The target was a LuxR-family regulatory protein from Pseudomonas, possibly a single domain of it.

Target sequence: METINAHGLVGHLGRGAAPRELECLLAVAAGMSSKEIARKLGVAPASVDKRLLSLTTKLGVIRRAQLVAEAFRRGLIVATGSPFPAGPNHQDETEHHGVLVA

Starting binder: SMSLEERKREARRLLRQLMKKRAKLVKELKRKVERGEPTEAIVEQVDEIERLVNAYEDKLEALGLSDETLRALEEEVAQ

Predicted complex (target, then binder):
Amino acid sequence: METINAHGLVGHLGRGAAPRELECLLAVAAGMSSKEIARKLGVAPASVDKRLLSLTTKLGVIRRAQLVAEAFRRGLIVATGSPFPAGPNHQDETEHHGVLVA
Amino acid sequence: SMSLEERKREARRLLRQLMKKRAKLVKELKRKVERGEPTEAIVEQVDEIERLVNAYEDKLEALGLSDETLRALEEEVAQ
């Protein structure tokens, strides 16, 4: 099974995303707009939108940010060097303060 | 009042700031997913910042910024 590496992320082929869709998804996950992606890939922005719309349908979401969240959740994309160690929850950022300042 | 060139420079500066904020929000979205935290609020923030970036990209194009300049800005922020 093959992967695509881009933007510090890895996308997994063979999990329902067509290669060109996965290309666009990786760029969106890096925070790029359709116009930015189109410039990088040498395609029209409408083509980018169409590929991402196909993925939103496949993953059962509506918004682009939801698509990114769901793609990470399913393991369709992962960060390069997505290592673990989730071990100890190292450091102190366990301070999940929902508030920065009250 | 501001000249056309000053308006281009200001809009470019604002777009750069929005793109950097977008990058931070997307990174936060990734962290929340990895930790299994609720993502609804961050999704809304990412969606809004993406709309703003798109709007300012359109504005710069309407002001006559070249494709080359827009690509340079994108590369600058990506680093």
């Amino acid at each position: 099974m093959e992967t695509i590496n881009a933007h510090g992320l890895v996308g997994h082929l063979g999990r329902g995303a067509a290669p060109r869709e996965l290309e666009c998804l990786l760029a969106v996950a890096a925070g790029m707009s359709s116009k930015e992606i189109a410039r990088k890939l040498g395609v029209a922005p409408a083509s980018v939108d169409k590929r991402l719309l196909s993925l939103t349908t496949k993953l059962g979401v509506i918004r682009r940010a939801q698509l990114v969240a769901e793609a990470f959740r399913r393991g369709l994309i992962v960060a390069t060097g997505s290592p673990f160690p989730a071990g100890p929850n190292h450091q102190d950022e366990t301070e999940h303060h929902g508030v920065l300042v009250a | 009042s501001m000249s056309l060139e000053e308006r281009k420079r200001e809009a470019r500066r604002l777009l750069r700031q929005l793109m950097k904020k977008r990058a931070k929000l997307v990174k936060e979205l990734k962290r929340k997913v990895e930790r299994g935290e609720p993502t609804e609020a961050i999704v809304e923030q990412v969606d809004e910042i993406e709309r703003l970036v798109n709007a300012y990209e359109d504005k710069l194009e309407a002001l006559g910024l070249s494709d080359e300049t827009l690509r340079a800005l994108e590369e600058e922020v990506a680093q």

Nothing was measured experimentally; all structures and binding effects are computational predictions.

The K30R variant's affinity was estimated to be far higher than that of the starting design. In binder helix 1, lysine had rested against target F72, and arginine kept that contact while also reaching target A79. Its longer, flat-ended side chain probably covered this nonpolar patch better. The change was kept.

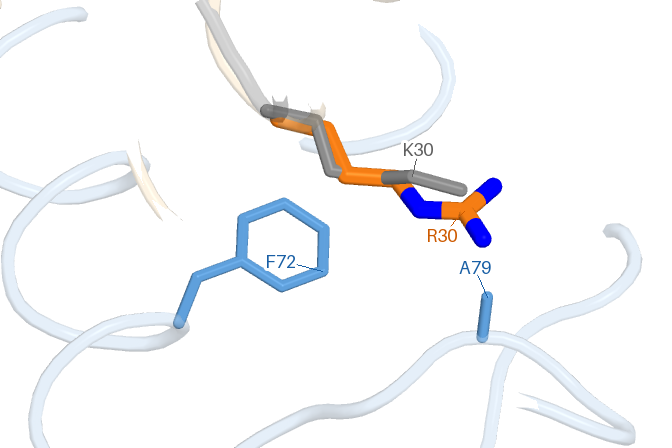
K30R beside target F72 and A79, with the old side chain gray, the new one orange and target residues blue. Here and below, any dashes link polar atoms that lie close in one sampled model; the discussion ignores those that don't recur across predictions.

For R71Q, in binder helix 3, the predicted verdict was a binder about equivalent to the best design so far. Glutamine preserved the contact with target R39 and removed a positive charge from beside it. Relieving that repulsion apparently counted for little, and the binder retained R71.

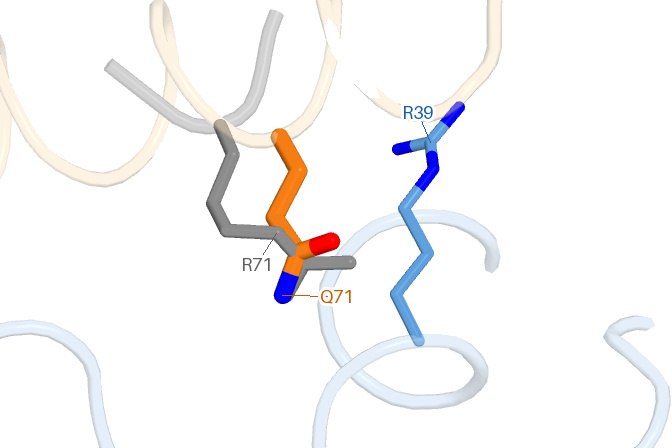
R71Q beside target R39.

E61F was predicted to hurt binding severely. The glutamate, in binder helix 2, had lain against target K35 and formed salt bridges with both K35 and R39. Phenylalanine made no lasting contact, and binder V26 also lost target G31. An uncharged ring seemed a poor partner for this basic patch, and the change was dropped.

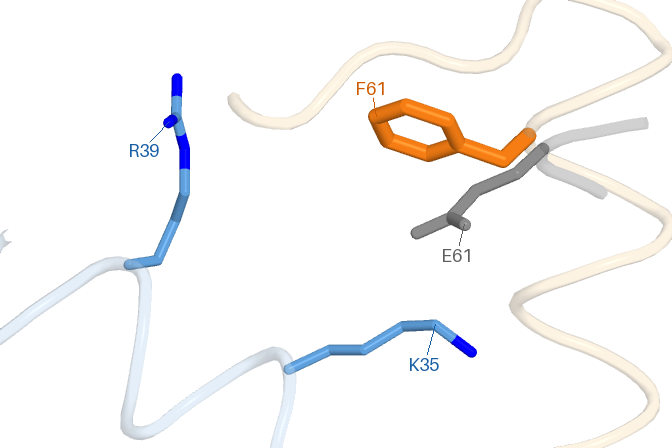
E61F with target K35 and R39.

With V43A in helix 2, the binder was modelled to bind more loosely. Valine had sat against target A65, which the smaller alanine only grazed. Binder D47 gained a hydrogen bond to the A65 backbone and binder E50 a salt bridge to target R64, but in this background these apparently did not offset the lost packing. V43 stayed.

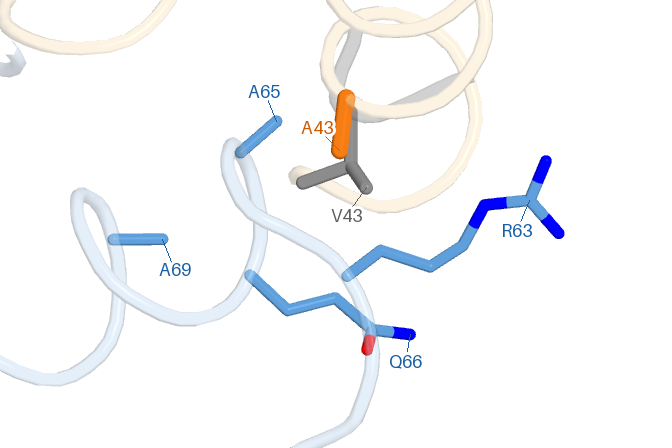
V43A among target R63, A65, Q66 and A69.

R30Y was expected to weaken the complex. Tyrosine still leaned on target F72 and added a hydrogen bond to target S82, but it gave up A79, while binder V26 lost target G31. Those losses may have outweighed the new bond. The binder kept R30.

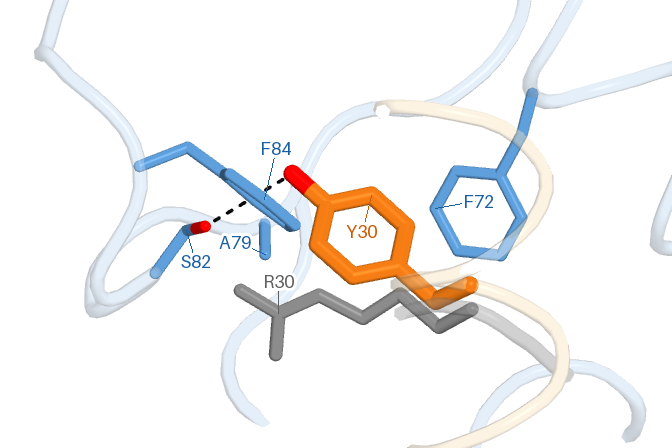
R30Y with target F72, A79, S82 and F84.

The A23R variant's affinity was estimated to be higher than that of the best design so far. Alanine, in binder helix 1, had no consistent contact, and arginine just brushed target A30. So faint a contact did not explain the gain. A23R was carried forward with K30R.

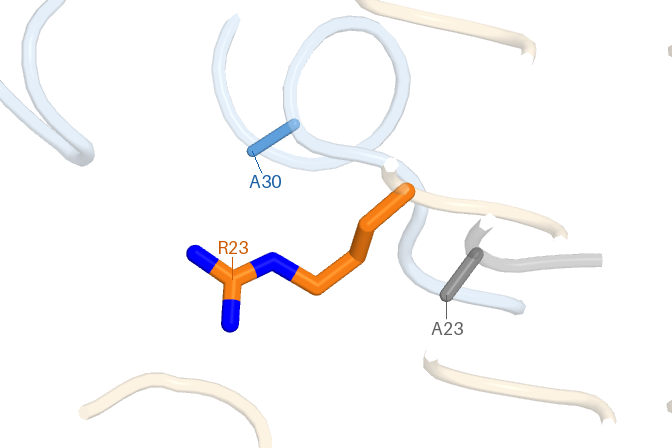
A23R near target A30.

The computed verdict on E57R, in binder helix 2, was a greatly impaired binder. Glutamate had hydrogen-bonded to target S33, despite lying near the like-charged target E36. The variant could not be placed reliably on the target, so its contacts were unknown, though losing a hydrogen-bond acceptor for S33 was a plausible cause. It was discarded.

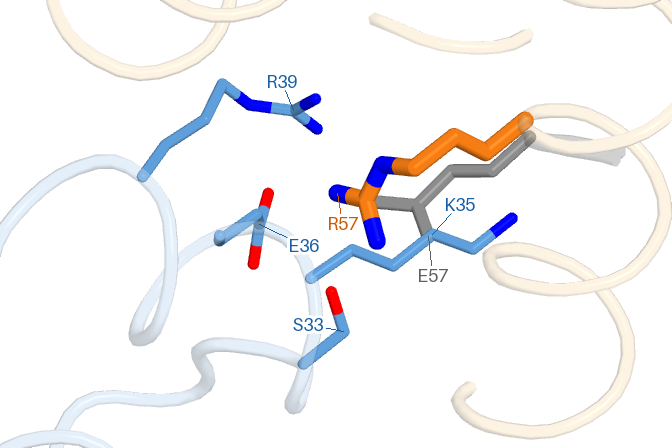
E57R laid onto the earlier design's pose, with target S33, K35, E36 and R39.

V46R was predicted to do great harm to binding. Valine, in binder helix 2, had made a nonpolar contact with target A65, and with arginine no dependable binding arrangement emerged. A long, charged side chain probably could not be accommodated so close to the target helix. V46 was retained.

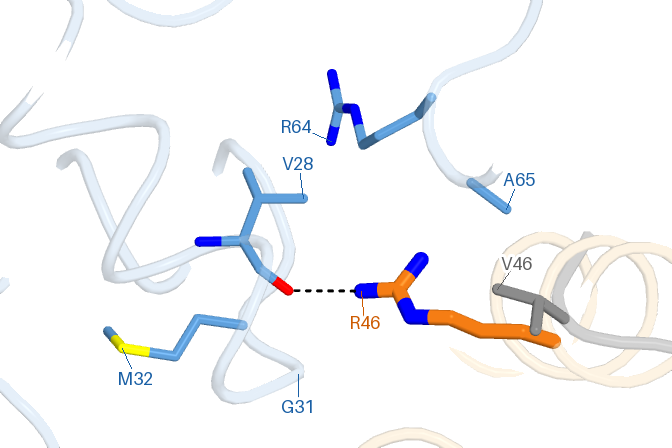
V46R among target V28, G31, M32, R64 and A65.

Once M19Y was introduced in helix 1, the binder was predicted to hold the target more loosely. Methionine had only skimmed target E36, whereas tyrosine pressed against it, and binder R22 gained contact with target S33. The added contacts left the decline unexplained, and the change was not kept.

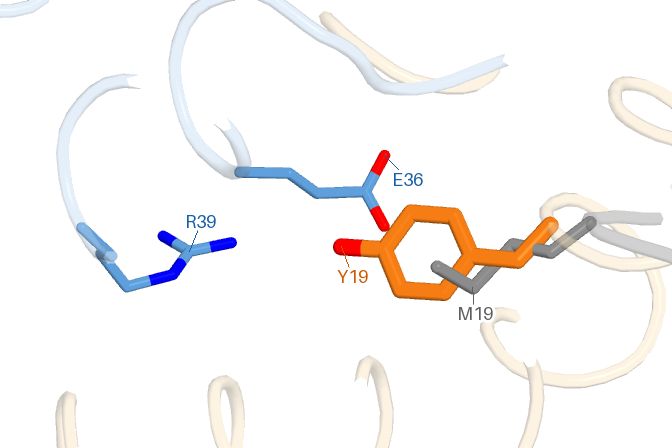
M19Y near target E36 and R39.

E74D, in binder helix 3, was expected to strengthen the complex. The shorter acid kept the salt bridge to target R39 without lying against that side chain, and it remained next to target E36. Elsewhere, binder R22 traded its salt bridge with E36 for a hydrogen bond to the backbone of target M32. Binder E50 settled against target R64, and binder E61 against target K35 while losing its bridge to R39. The benefit may have come from this wider adjustment. E74D joined K30R and A23R.

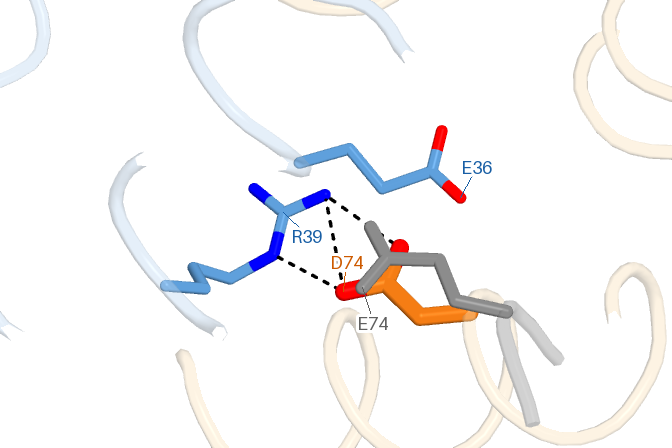
E74D with target E36 and R39.

The T39I variant's estimated affinity was close to that of the best design so far. This binder loop position lost its hydroxyl, and with it a hydrogen bond to target R73, leaving only glancing contact with target A69 and R73. Binder L29 moved from A69 to target A65. The hydrogen bond appeared dispensable, but T39 stayed.

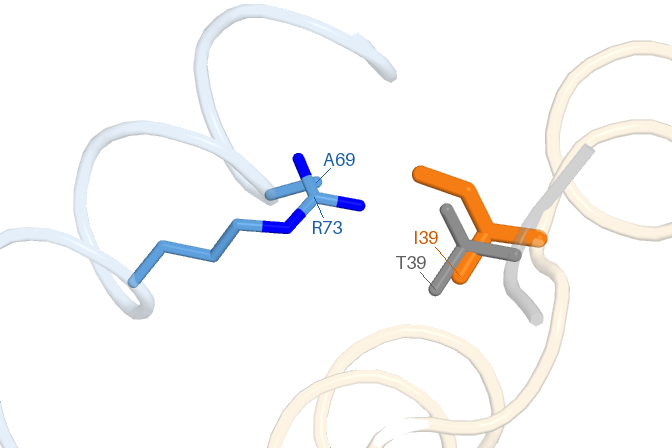
T39I beside target A69 and R73.

V43A was tried again, now alongside A23R and E74D, and the predicted verdict was an equivalent binder. As before, alanine scarcely reached target A65 and binder D47 gained a hydrogen bond to its backbone. This time binder L29 also met A65, perhaps making up for the smaller side chain, although binder E44 lost its salt bridge to target R63. The change was not adopted.

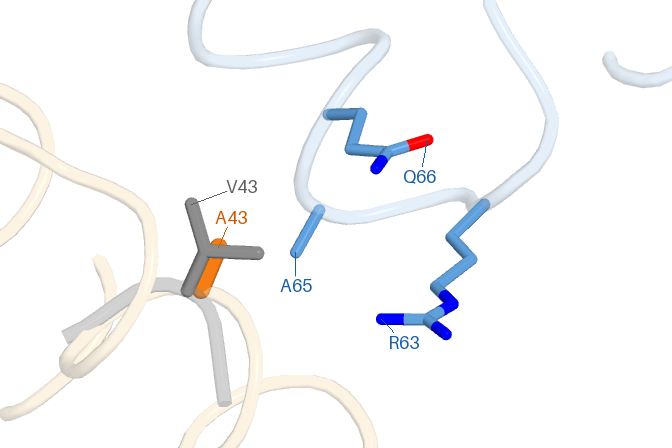
V43A with target R63, A65 and Q66.

E40K made little difference to predicted binding. Neither glutamate nor lysine at this position in binder helix 2 had a persistent target contact, which probably explained why reversing the charge was tolerated. E40 remained.

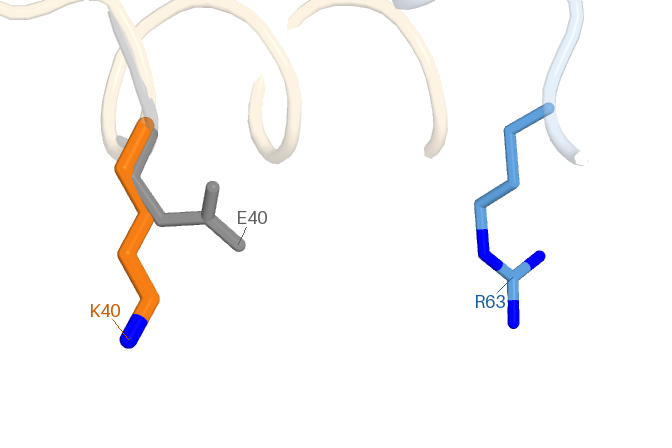
E40K with target R63.

With E61Q, the binder was computed to bind more loosely. Glutamine is nearly the shape of glutamate but neutral, and it lost the salt bridge and most of the contact with target K35. Binder E57 gained a salt bridge to target R39, while binder E50 came away from target R64. Together with E61F, this suggested that position 61 needed its negative charge, and glutamate was kept.

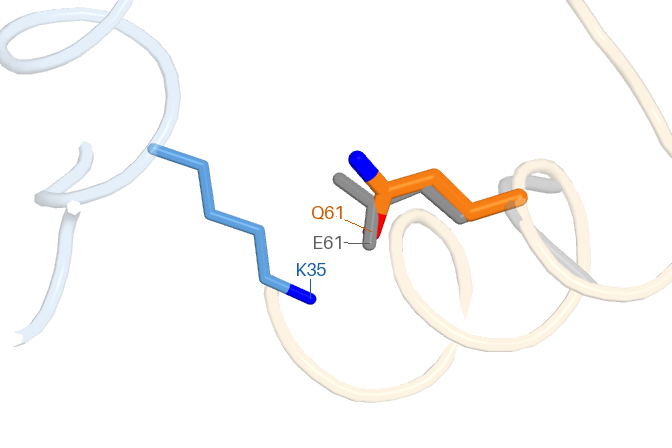
E61Q beside target K35.

E57R, repeated on the updated design, was expected to weaken the complex greatly. Arginine formed a salt bridge with target E36 in place of glutamate's hydrogen bond to target S33 and contact with K35. The binder shifted: its D67 gained a bridge to target R39, but its R22 lost the hydrogen bond to target M32, and its V26 and E61 no longer rested on target G31 and K35, respectively. The new charge pairs apparently could not repay that disruption, and E57 stayed.

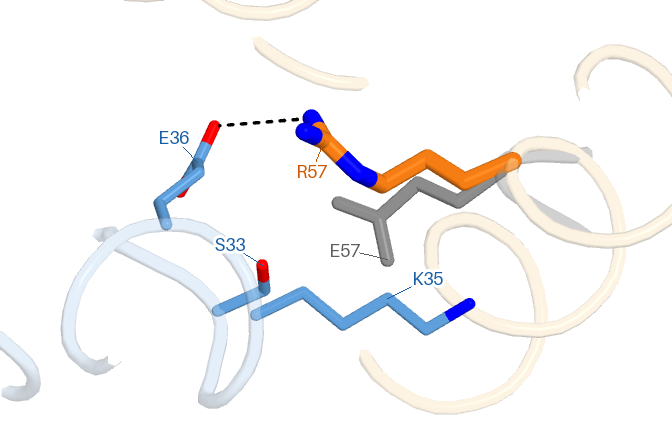
E57R with target S33, K35 and E36, the old binder laid onto the new pose.

The V33E variant's affinity was estimated to be far lower than that of the best design so far. Valine, in binder helix 1, had nestled among target A69, F72 and R73. Glutamate touched only A69 and F72 and formed no salt bridge with R73, probably leaving an unpaired charge on a nonpolar surface. It was rejected.

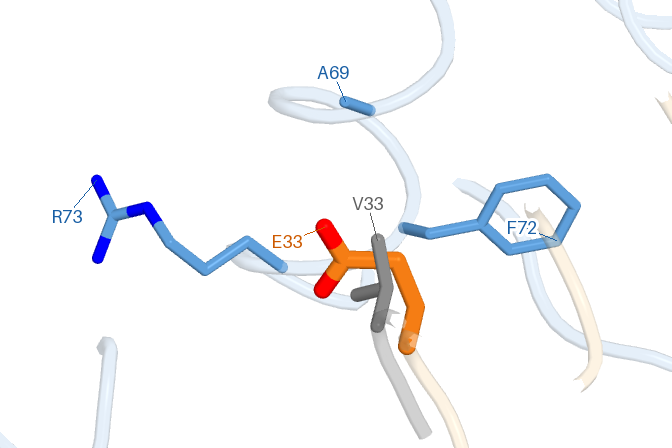
V33E among target A69, F72 and R73.

For R22L, in binder helix 1, the predicted verdict was an improved binder. Arginine had lain along target G31 and M32 and hydrogen-bonded to their backbones. Leucine kept only the packing against G31, and binder E50 no longer lay against target R64. The contacts alone did not explain the gain, though leucine may have been less costly than a charged group to remove from water. R22L was carried forward.

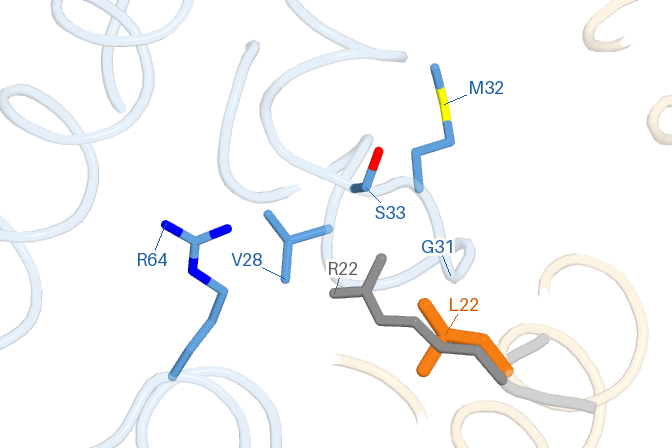
R22L with target V28, G31, M32, S33 and R64.

E57D left predicted binding about unchanged, but the binder sat differently on the target. Instead of meeting target S33 and K35, aspartate formed a salt bridge with target R63 and lay against Q66, hydrogen-bonding to it. The result therefore did not show that the shorter acid could do glutamate's job at the original site. E57 was retained.

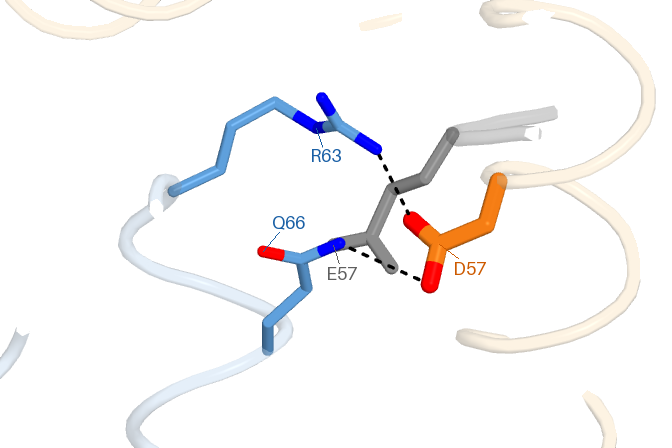
E57D with target R63 and Q66, the old binder laid onto the new pose.

When R30Y was made in the updated background, the binder was modelled to bind about as well as the best design so far. This time tyrosine reached both target F72 and A79, as arginine did. Binder R23 gained a hydrogen bond to the target G31 backbone, and binder V26 and E50 gained contacts with target A30 and R64, respectively. The result fitted the idea that covering both F72 and A79 mattered. R30 stayed.

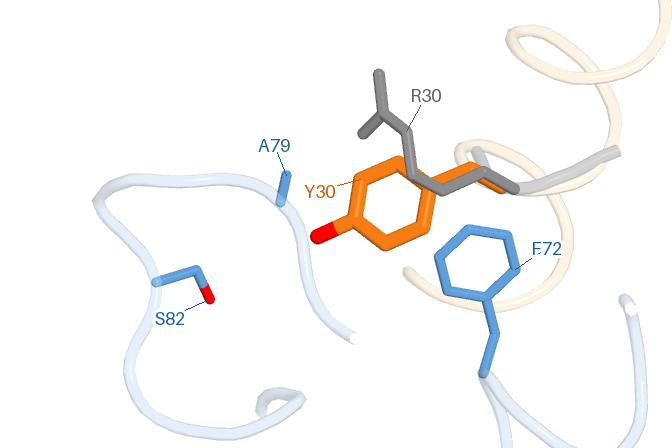
R30Y with target F72, A79 and S82.

The best design overall was R22L+A23R+K30R+E74D, which had a confidently modelled interface and was predicted to bind far better than the start.

Final binder: SMSLEERKREARRLLRQLMKKLRKLVKELRRKVERGEPTEAIVEQVDEIERLVNAYEDKLEALGLSDETLRALDEEVAQ

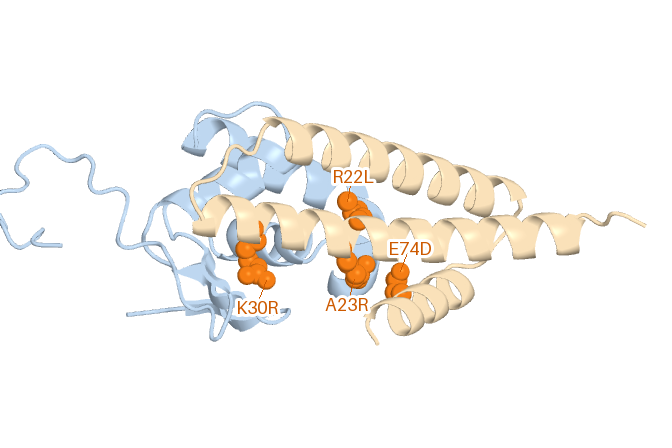
The whole final complex, with the target pale blue, the binder pale orange and the side chains changed by R22L+A23R+K30R+E74D as orange spheres.

The predictions favored a binder that covered the target's nonpolar surface with compact hydrophobic side chains: V33 against target A69 and F72, and V46 against target A65. Binder V26 and L29 also lined the interface but were never varied, and the need for V43 depended on the background. Binder position 30 did best with a side chain spanning target F72 and A79, which arginine did more consistently than tyrosine. Beside target G31, leucine was preferred at binder position 22 and arginine at 23, the latter bridging to target E36 in the final model.

The target's basic residues were met by acids. The predictions favored binder E61 at target K35, binder E57 at target S33 and K35, and the shorter D74 at target R39. Binder E44 and D47 both bridged to target R63, while binder E50 and D58 paired with target R64 and K35, respectively, though none of these four was varied. The changes to avoid were charged replacements at binder positions 33 and 46, neutral ones at 61, arginine at 57 and tyrosine at 19. An extra hydrogen bond or salt bridge was not by itself a reliable sign of better predicted binding.